A nanobody against a TonB C-terminal domain-containing protein

The most distinctive residue at this site was a loop glutamate, a negative charge beside a patch otherwise rich in threonine, alanine and valine. It belonged to the target, a TonB C-terminal domain-containing protein from Rhodothermales, and the binder was a nanobody of 112 residues. All structures and changes in binding described here were computed, and none was measured at the bench.

Target sequence: MRPVLLALLFVPIVAAQTPSDPPPQADVEDDFWCYHEVQPDLVGGLAALQAAVAYPEDARAEGVEGQVIVQFLVEPDGSITEASVLRSPDERLSAAALHAVRQMTFTPGEQRGRPVVVRFAVPVTFRL

Starting nanobody: EVQLVESGGGLVQAGGSLRLSCVASGITPSKFTYAWYRQPPGNERDWVATISPKKPNYADSVKGRFTVSRDNAKNTLYLQMNSLEPEDTATYYCWDVIRRIWGQGTLVTVSS

The predicted pose of the binder on its target:
């Protein structure tokens, strides 16, 4: 069930009113899409990601820390495509995070019992 | 139906080596992406290694000591375990990443 709550043109009016639930008004064509049954999951979890991360030596020497957010597509076979950085404190950390993420494997997302492409993002944390 | 059968476990002294095998039966859709996990007595399963068409990945605790490989003609995956330590004692499982299917497990006991 895919409801439509409001038109965007009315945003100022509604901002004061309604908490809450997902909206009930749908338009029709999209009512059959509820949600994924199974989400992608990183094989080996945080341990696998940490094992693949190489802290850039010059960034470490300068005390550069922070979190890089990497987005990508998880393909039906568990591989990753279209990896890019959404947010990063430092270009060297970005390069290291991309390299680590490209080595990862995910379980695929599923919908109606079939693997599907899913957009996903992970944080890669660099801390001294 | 796809099944995974591990073998090669047993009792070995610290410093020794073992090679585990995982035979996959049935039709595999395309990729040879599998993982090895282990479950120490009384603990949860821990990730050990992932084997994919490109590059294997290992947990830090086993890097340099464990190696994964495959024989496509036999549809078999291997985990070569060298320089075994008592902390490596566990039931070892292989896992089909795409189908989320676990094997039965093979027990490895490393004694001092």
């Amino acid at each position: 069930m895919r409801p439509v709550l409001l038109a965007l043109l009315f945003v100022p009016i509604v901002a004061a009113q309604t908490p809450s639930d997902p909206p009930p008004q749908a338009d029709v064509e999209d009512d059959f899409w509820c949600y994924h049954e199974v989400q992608p999951d990183l094989v080996g979890g945080l341990a696998a990601l940490q094992a693949a991360v190489a802290y850039p030596e010059d960034a470490r020497a300068e005390g550069v820390e922070g979190q890089v957010i990497v987005q990508f597509l998880v393909e039906p076979d568990g591989s990753i495509t279209e990896a890019s950085v959404l947010r990063s404190p430092d270009e060297r950390l970005s390069a290291a995070a991309l390299h680590a993420v490209r080595q990862m494997t995910f379980t695929p997302g599923e919908q109606r019992g079939r693997p599907v492409v899913v957009r996903f993002a992970v944080p890669v944390t660099f801390r001294l | 139906e796809v099944q995974l059968v591990e073998s090669g476990g047993g009792l070995v002294q610290a410093g020794g080596s073992l090679r585990l095998s995982c035979v996959a039966s049935g039709i595999t859709p395309s990729k040879f992406t599998y993982a090895w996990y282990r479950q120490p007595p009384g603990n949860e399963r821990d990730w050990v290694a992932t084997i994919s068409p490109k590059k294997p990945n290992y947990a830090d605790s086993v890097k340099g000591r464990f190696t994964v490989s495959r024989d496509n003609a036999k549809n078999t995956l291997y985990l070569q375990m060298n320089s075994l330590e008592p902390e490596d004692t566990a039931t070892y499982y292989c896992w089909d990443v795409i189908r989320r299917i676990w094997g039965q497990g093979t027990l490895v006991t490393v004694s001092s």

Numbering runs sequentially along each chain, without an antibody numbering scheme. In the starting model the glutamate, target E110, formed a salt bridge with R100 of the binder's CDR3, which also hydrogen bonded to target T107 and the backbone of P108. From the same loop, W95 and V97 lay against target V43 and T107, and I98 against D77 and P108. T33 in CDR1 rested on target T105.

The framework took part too. Its Y37 hydrogen bonded to the backbone of target G44, W47 covered G44 and the helical A47 and A48, and D60 and K63 met A51. This design was the first lead, and each variant was built on the current lead and compared with it.

V97→N, in CDR3, was predicted to be a large setback. The valine had sat against target V43 and the side chain of T107, and with asparagine the binder could not be placed reliably. Asparagine is not much bigger, but its amide needs hydrogen-bond partners, which a spot beside a valine probably supplied poorly.

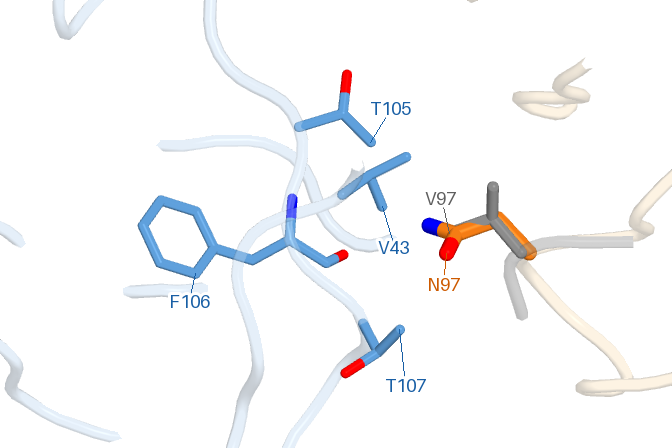
V97→N overlaid on the lead's pose near target V43, T105, F106 and T107, with the old side chain gray, the new one orange and the target's residues blue. In every panel, a dashed line is a polar contact in that particular model; a bond that most other predictions lack is treated as absent in the text.

In the I98→F variant, one position along, the binder's modelled hold on the target was weaker. Isoleucine had fitted against target D77 and P108, whereas the phenylalanine version found no dependable orientation. Both side chains are hydrophobic, so the likely difficulty was the size and rigidity of the ring.

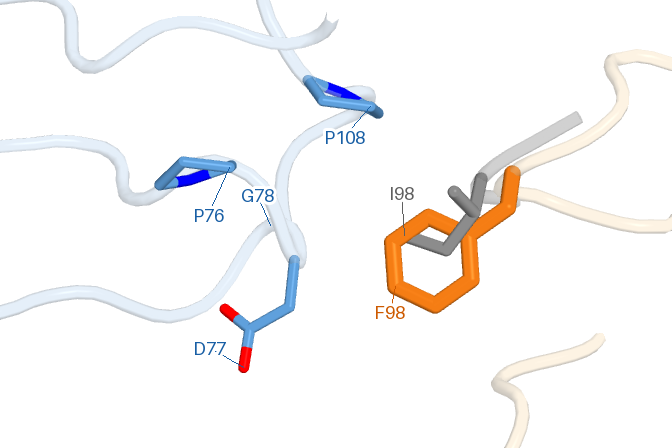
I98→F beside target P76, D77, G78 and P108.

In terms of predicted binding, T50→L in CDR2 was a long step backward from the current lead. The threonine had only grazed target V43 and T105, yet leucine left the whole docking uncertain. A light contact need not mean spare room, and the longer side chain may have kept the two surfaces from closing.

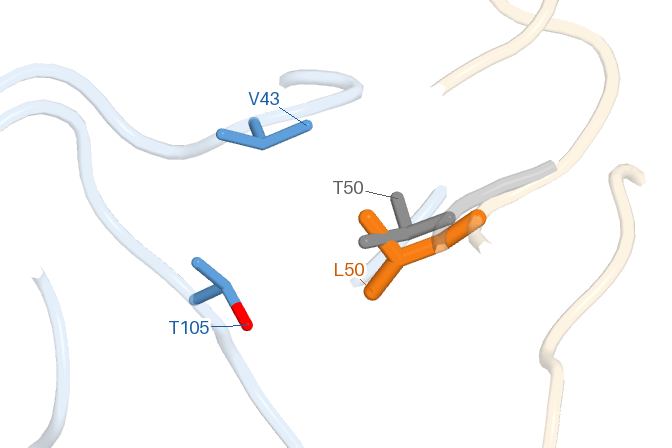
T50→L with target V43 and T105.

With I98→N in CDR3, the binder was expected to bind the target less well. The isoleucine's packing against target D77 and P108 gave way to an unsettled complex. An amide might in principle pair with the aspartate, but losing a nonpolar surface against the proline ring seems to have mattered more.

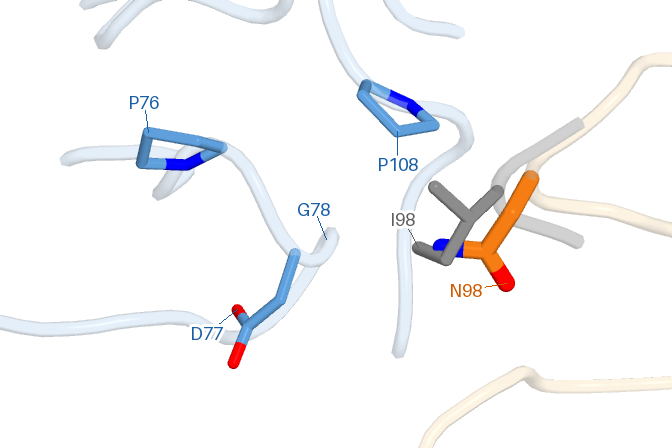
I98→N near target P76, D77, G78 and P108.

What W95→L produced, at the start of CDR3, was weaker computed binding. The tryptophan had spread over target V43 and T107, and no convincing arrangement emerged with leucine. Since leucine is also hydrophobic, the position presumably depended on the breadth and reach of the indole.

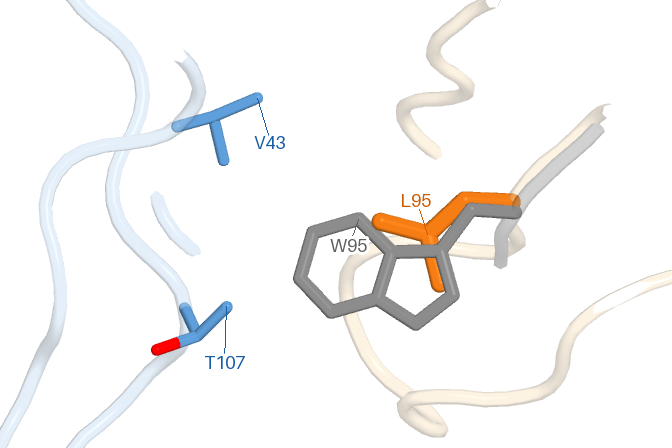
W95→L facing target V43 and T107.

When V97→Y was made in CDR3, predicted recognition of the target deteriorated sharply. The valine's fit against target V43 and T107 was again replaced by a complex too uncertain to read. With asparagine and tyrosine both faring badly, this looked like a tight space suited to a small nonpolar side chain.

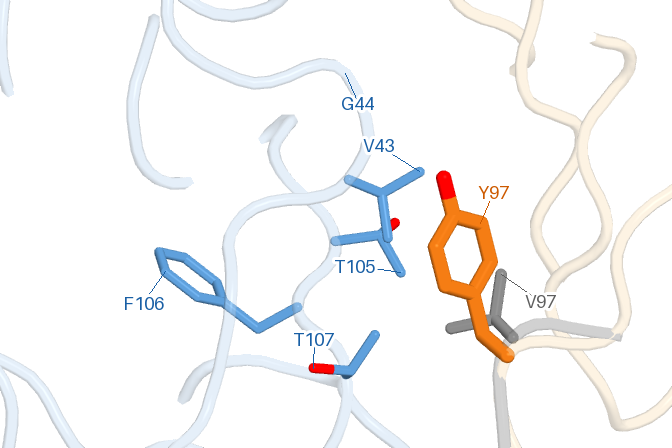
V97→Y superposed on the lead's pose, with target V43, G44, T105, F106 and T107.

T33→S in CDR1, together with K55→N in CDR2, was predicted to be a large improvement. T33 had pressed on target T105, while the serine only brushed T105 and D77. K55 had been in faint contact with target Q103, and the asparagine had no persistent partner.

These lighter contacts did not explain the gain. Removing a methyl group or a long charged side chain may have let the loops settle, but the credit could not be divided between them. Both substitutions were carried forward in the new lead.

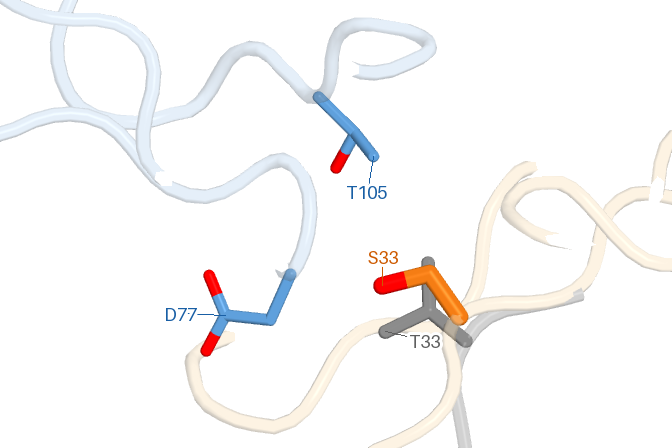
T33→S next to target D77 and T105.

In the variant combining T50→S in CDR2 with R100→I in CDR3, the modelled hold on the target was much weaker. In the current lead T50 lay against target T105, and R100 retained its bonds to T107, P108 and E110. The variant had no trustworthy binding mode. Isoleucine can supply neither the charge nor the side-chain hydrogen bonds of arginine, though the loss of the T50 methyl could also have contributed.

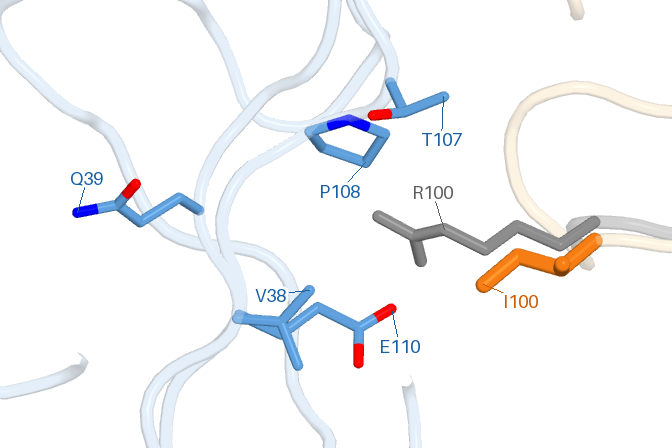
R100→I laid onto the lead's pose, near target V38, T107, P108 and E110.

For predicted binding, R100→E on its own was a major step back from the current lead. The arginine had donated hydrogen bonds to target T107 and the P108 backbone while pairing with E110, and with glutamate the docking became unreliable. A carboxylate cannot donate those bonds and would be expected to repel E110. This variant showed that position 100 mattered in itself.

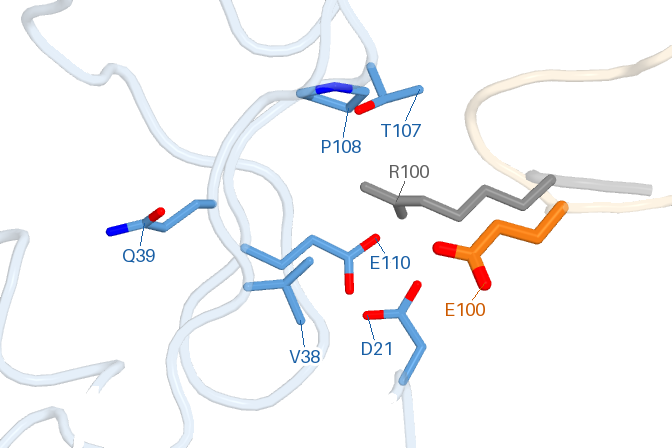
R100→E overlaid on the lead's pose, with target V38, T107, P108 and E110.

With S33→Q in CDR1 and R100→V in CDR3, the binder was predicted to bind far worse. S33 had made only glancing contact with target D77 and T105, R100 had held the loop around E110, and the variant could not be positioned with any certainty. Valine is short and uncharged, so the missing arginine was a plausible cause, but the longer glutamine could not be cleared of a share.

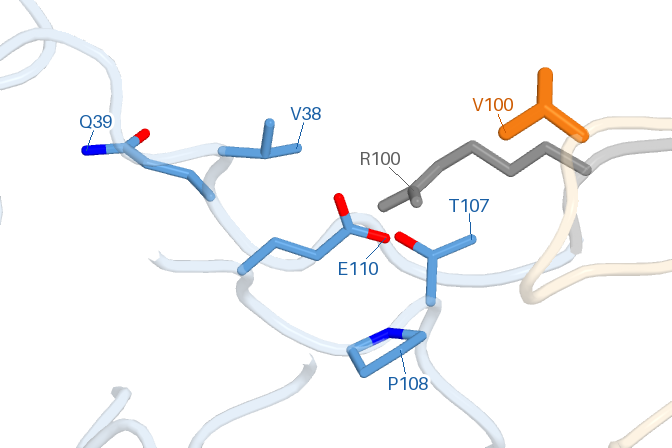
R100→V superposed on the lead's pose, beside target V38, T107, P108 and E110.

S33→L alone produced weaker binding in the model. Where serine had skimmed target D77 and T105, leucine packed properly against T105. More contact was evidently not a benefit here, perhaps because the extra bulk held CDR1 away from the target.

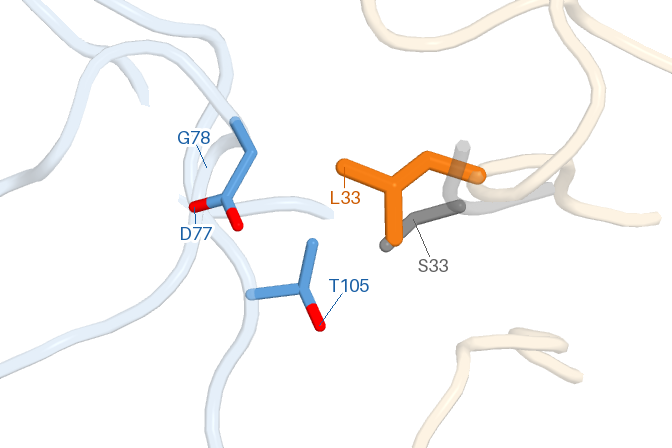
S33→L with target D77, G78 and T105.

Once S52→T was made in CDR2, computed recognition of the target declined. Serine and threonine both met target T105 only lightly, so the contacts offered no clear explanation. The added methyl gained no new partner, and branching so near the backbone may have been awkward for the loop.

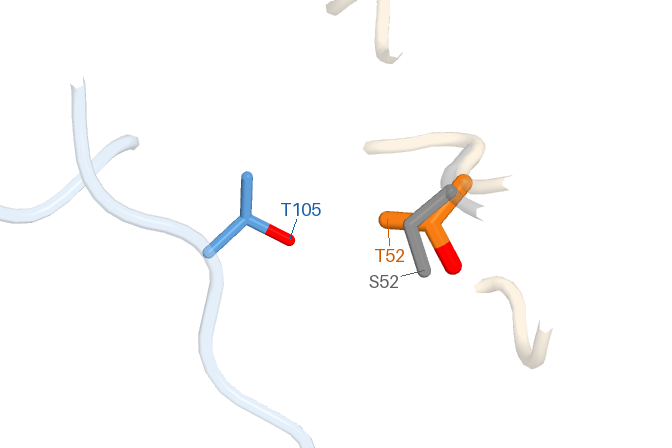
S52→T opposite target T105.

N57→D with Y58→M, both in CDR2, was likely a severe setback for binding. N57 had been at the fringe of target Q103 and M104, and Y58 at the fringe of A51, yet the variant had no well-defined pose. Such marginal contacts hardly accounted for the loss. The new negative charge or the missing aromatic ring might have disturbed the loop, and the two were not tested separately.

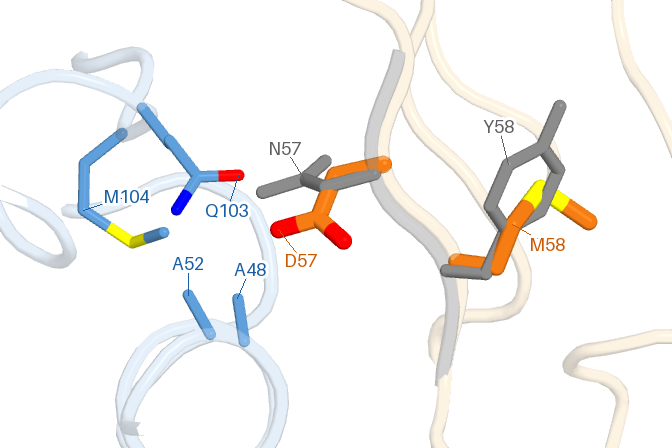
N57→D and Y58→M laid onto the lead's pose, with target A48, A52, Q103 and M104.

In the S52→N variant, the modelled grip on the target was stronger. Serine in this CDR2 position had scarcely reached target T105. Asparagine packed against it and hydrogen bonded both to T105 and to the backbone of M104. Nearby, the binder's N55 now lay against target Q103 and bonded to its backbone.

The amide apparently had the length and the polar groups to engage this stretch of chain, drawing the rest of the loop in with it. This variant became the current lead.

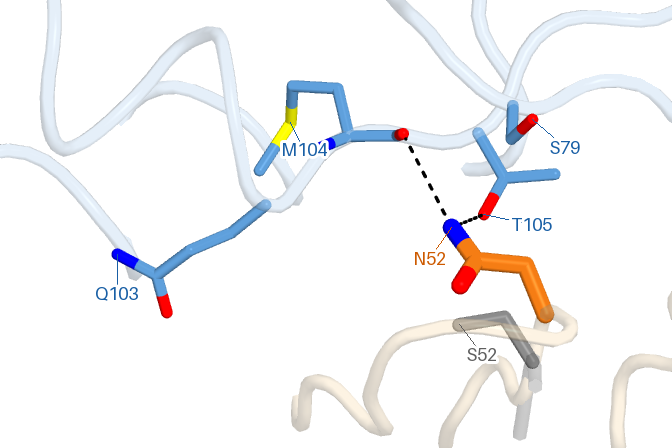
S52→N among target S79, Q103, M104 and T105.

In predicted binding, N52→A was a step backward from that lead. Alanine gave up the hydrogen bonds to target M104 and T105 and kept only a faint touch on T105. The binder's N55 also lost its hold on target Q103, and T50 its packing against V43. That spread of losses supported the idea that the asparagine positioned its CDR2 neighbors as well as making bonds of its own.

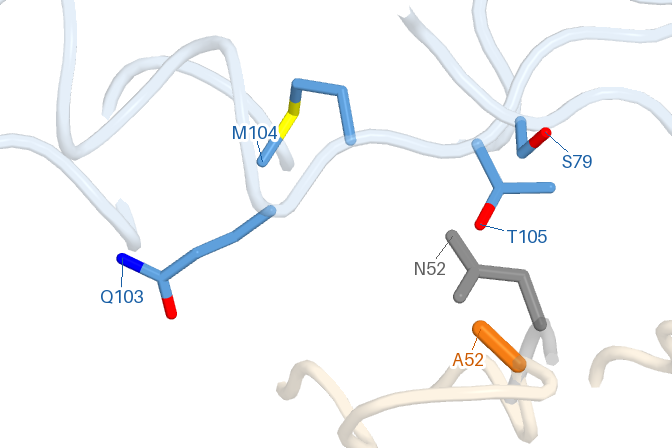
N52→A with target S79, Q103, M104 and T105.

With S33→H in CDR1, the binder was expected to bind much worse. In the current lead S33 hydrogen bonded to the backbone of target D77, and histidine kept such a bond while adding packing against S79 and T105. The cost appeared in CDR2, where K54 and N55 lost their bonds to the backbones of target I80 and Q103, and T50 came away from V43. As with leucine, a larger residue gained local contact in a poorer complex, probably by crowding the adjacent loop.

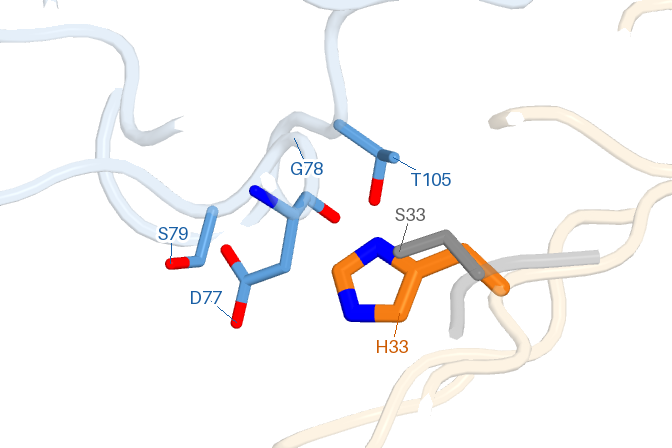
S33→H near target D77, G78, S79 and T105.

What I98→V produced in CDR3 was tighter predicted binding. Valine packed against target D77 and P108 just as isoleucine had, and the binder's N52 gained contact with target S79. Trimming one carbon may have let the nanobody seat more closely while keeping the branched, nonpolar character that phenylalanine and asparagine each failed to match. The substitution was carried into the current lead.

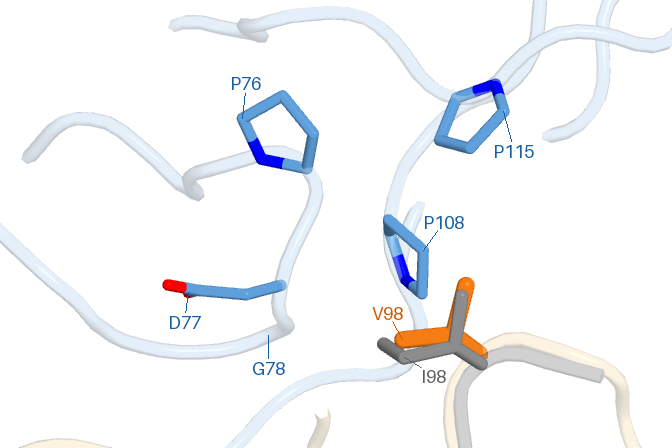
I98→V beside target P76, D77, G78, P108 and P115.

When P53→K and K54→Q were made together in CDR2, predicted recognition worsened. P53 had rested on target D77, and the lysine only grazed it, without the salt bridge their charges might suggest. K54 had lain along target S79 and bonded to the I80 backbone, whereas glutamine made no lasting contact. The binder's N52 also lost its packing on S79 and T105 and its bond to M104. Either a looser loop without proline or the loss of the lysine's anchor could have been responsible.

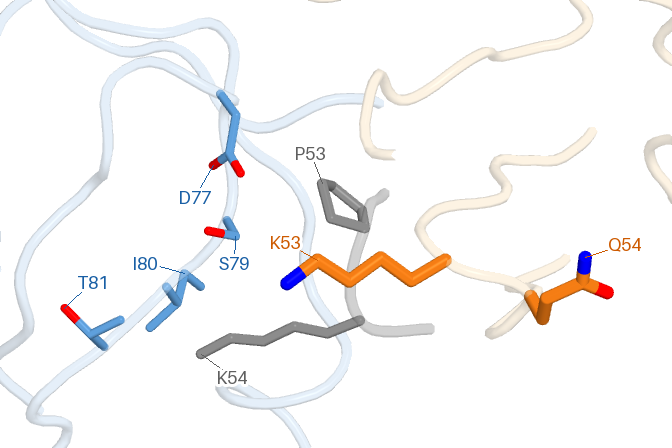
P53→K and K54→Q with target D77, S79, I80 and T81.

The best design overall was therefore the I98→V variant, which differed from the start by T33→S, S52→N, K55→N and I98→V. It was predicted to bind far better than the starting nanobody, and its interface was modelled with confidence.

Final nanobody: EVQLVESGGGLVQAGGSLRLSCVASGITPSKFSYAWYRQPPGNERDWVATINPKNPNYADSVKGRFTVSRDNAKNTLYLQMNSLEPEDTATYYCWDVVRRIWGQGTLVTVSS

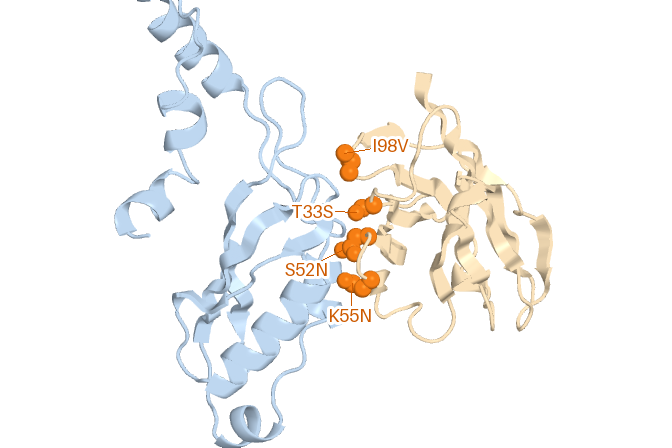
The whole final complex, with the target pale blue, the binder pale orange and the side chains that differ from the start as orange spheres.

The predictions favored a binder that met target E110, T107 and the P108 backbone with a long, positive hydrogen-bond donor, the arginine at 100. Over target V43 and T107 they favored a broad tryptophan at 95 beside a compact valine at 97, and against D77 and P108 another valine at 98. The framework contacts of Y37, W47, D60 and K63, from target G44 to A51, were present in both the starting and final models, but were never varied.

Elsewhere the favored contacts were largely hydrogen bonds to the target's backbone: a small serine at 33 for D77, asparagine at 52 for M104 and the neighboring T105, lysine at 54 for I80, and asparagine at 55 for Q103. Threonine at 50, proline at 53 and the N57 and Y58 pair were best left in place, although the last three were changed only in combinations. The things to avoid, by these predictions, were added bulk at 33, 50, 97 or 98, an amide at the nonpolar CDR3 positions 97 and 98, a smaller side chain at 52 or 95, and a negative charge facing E110.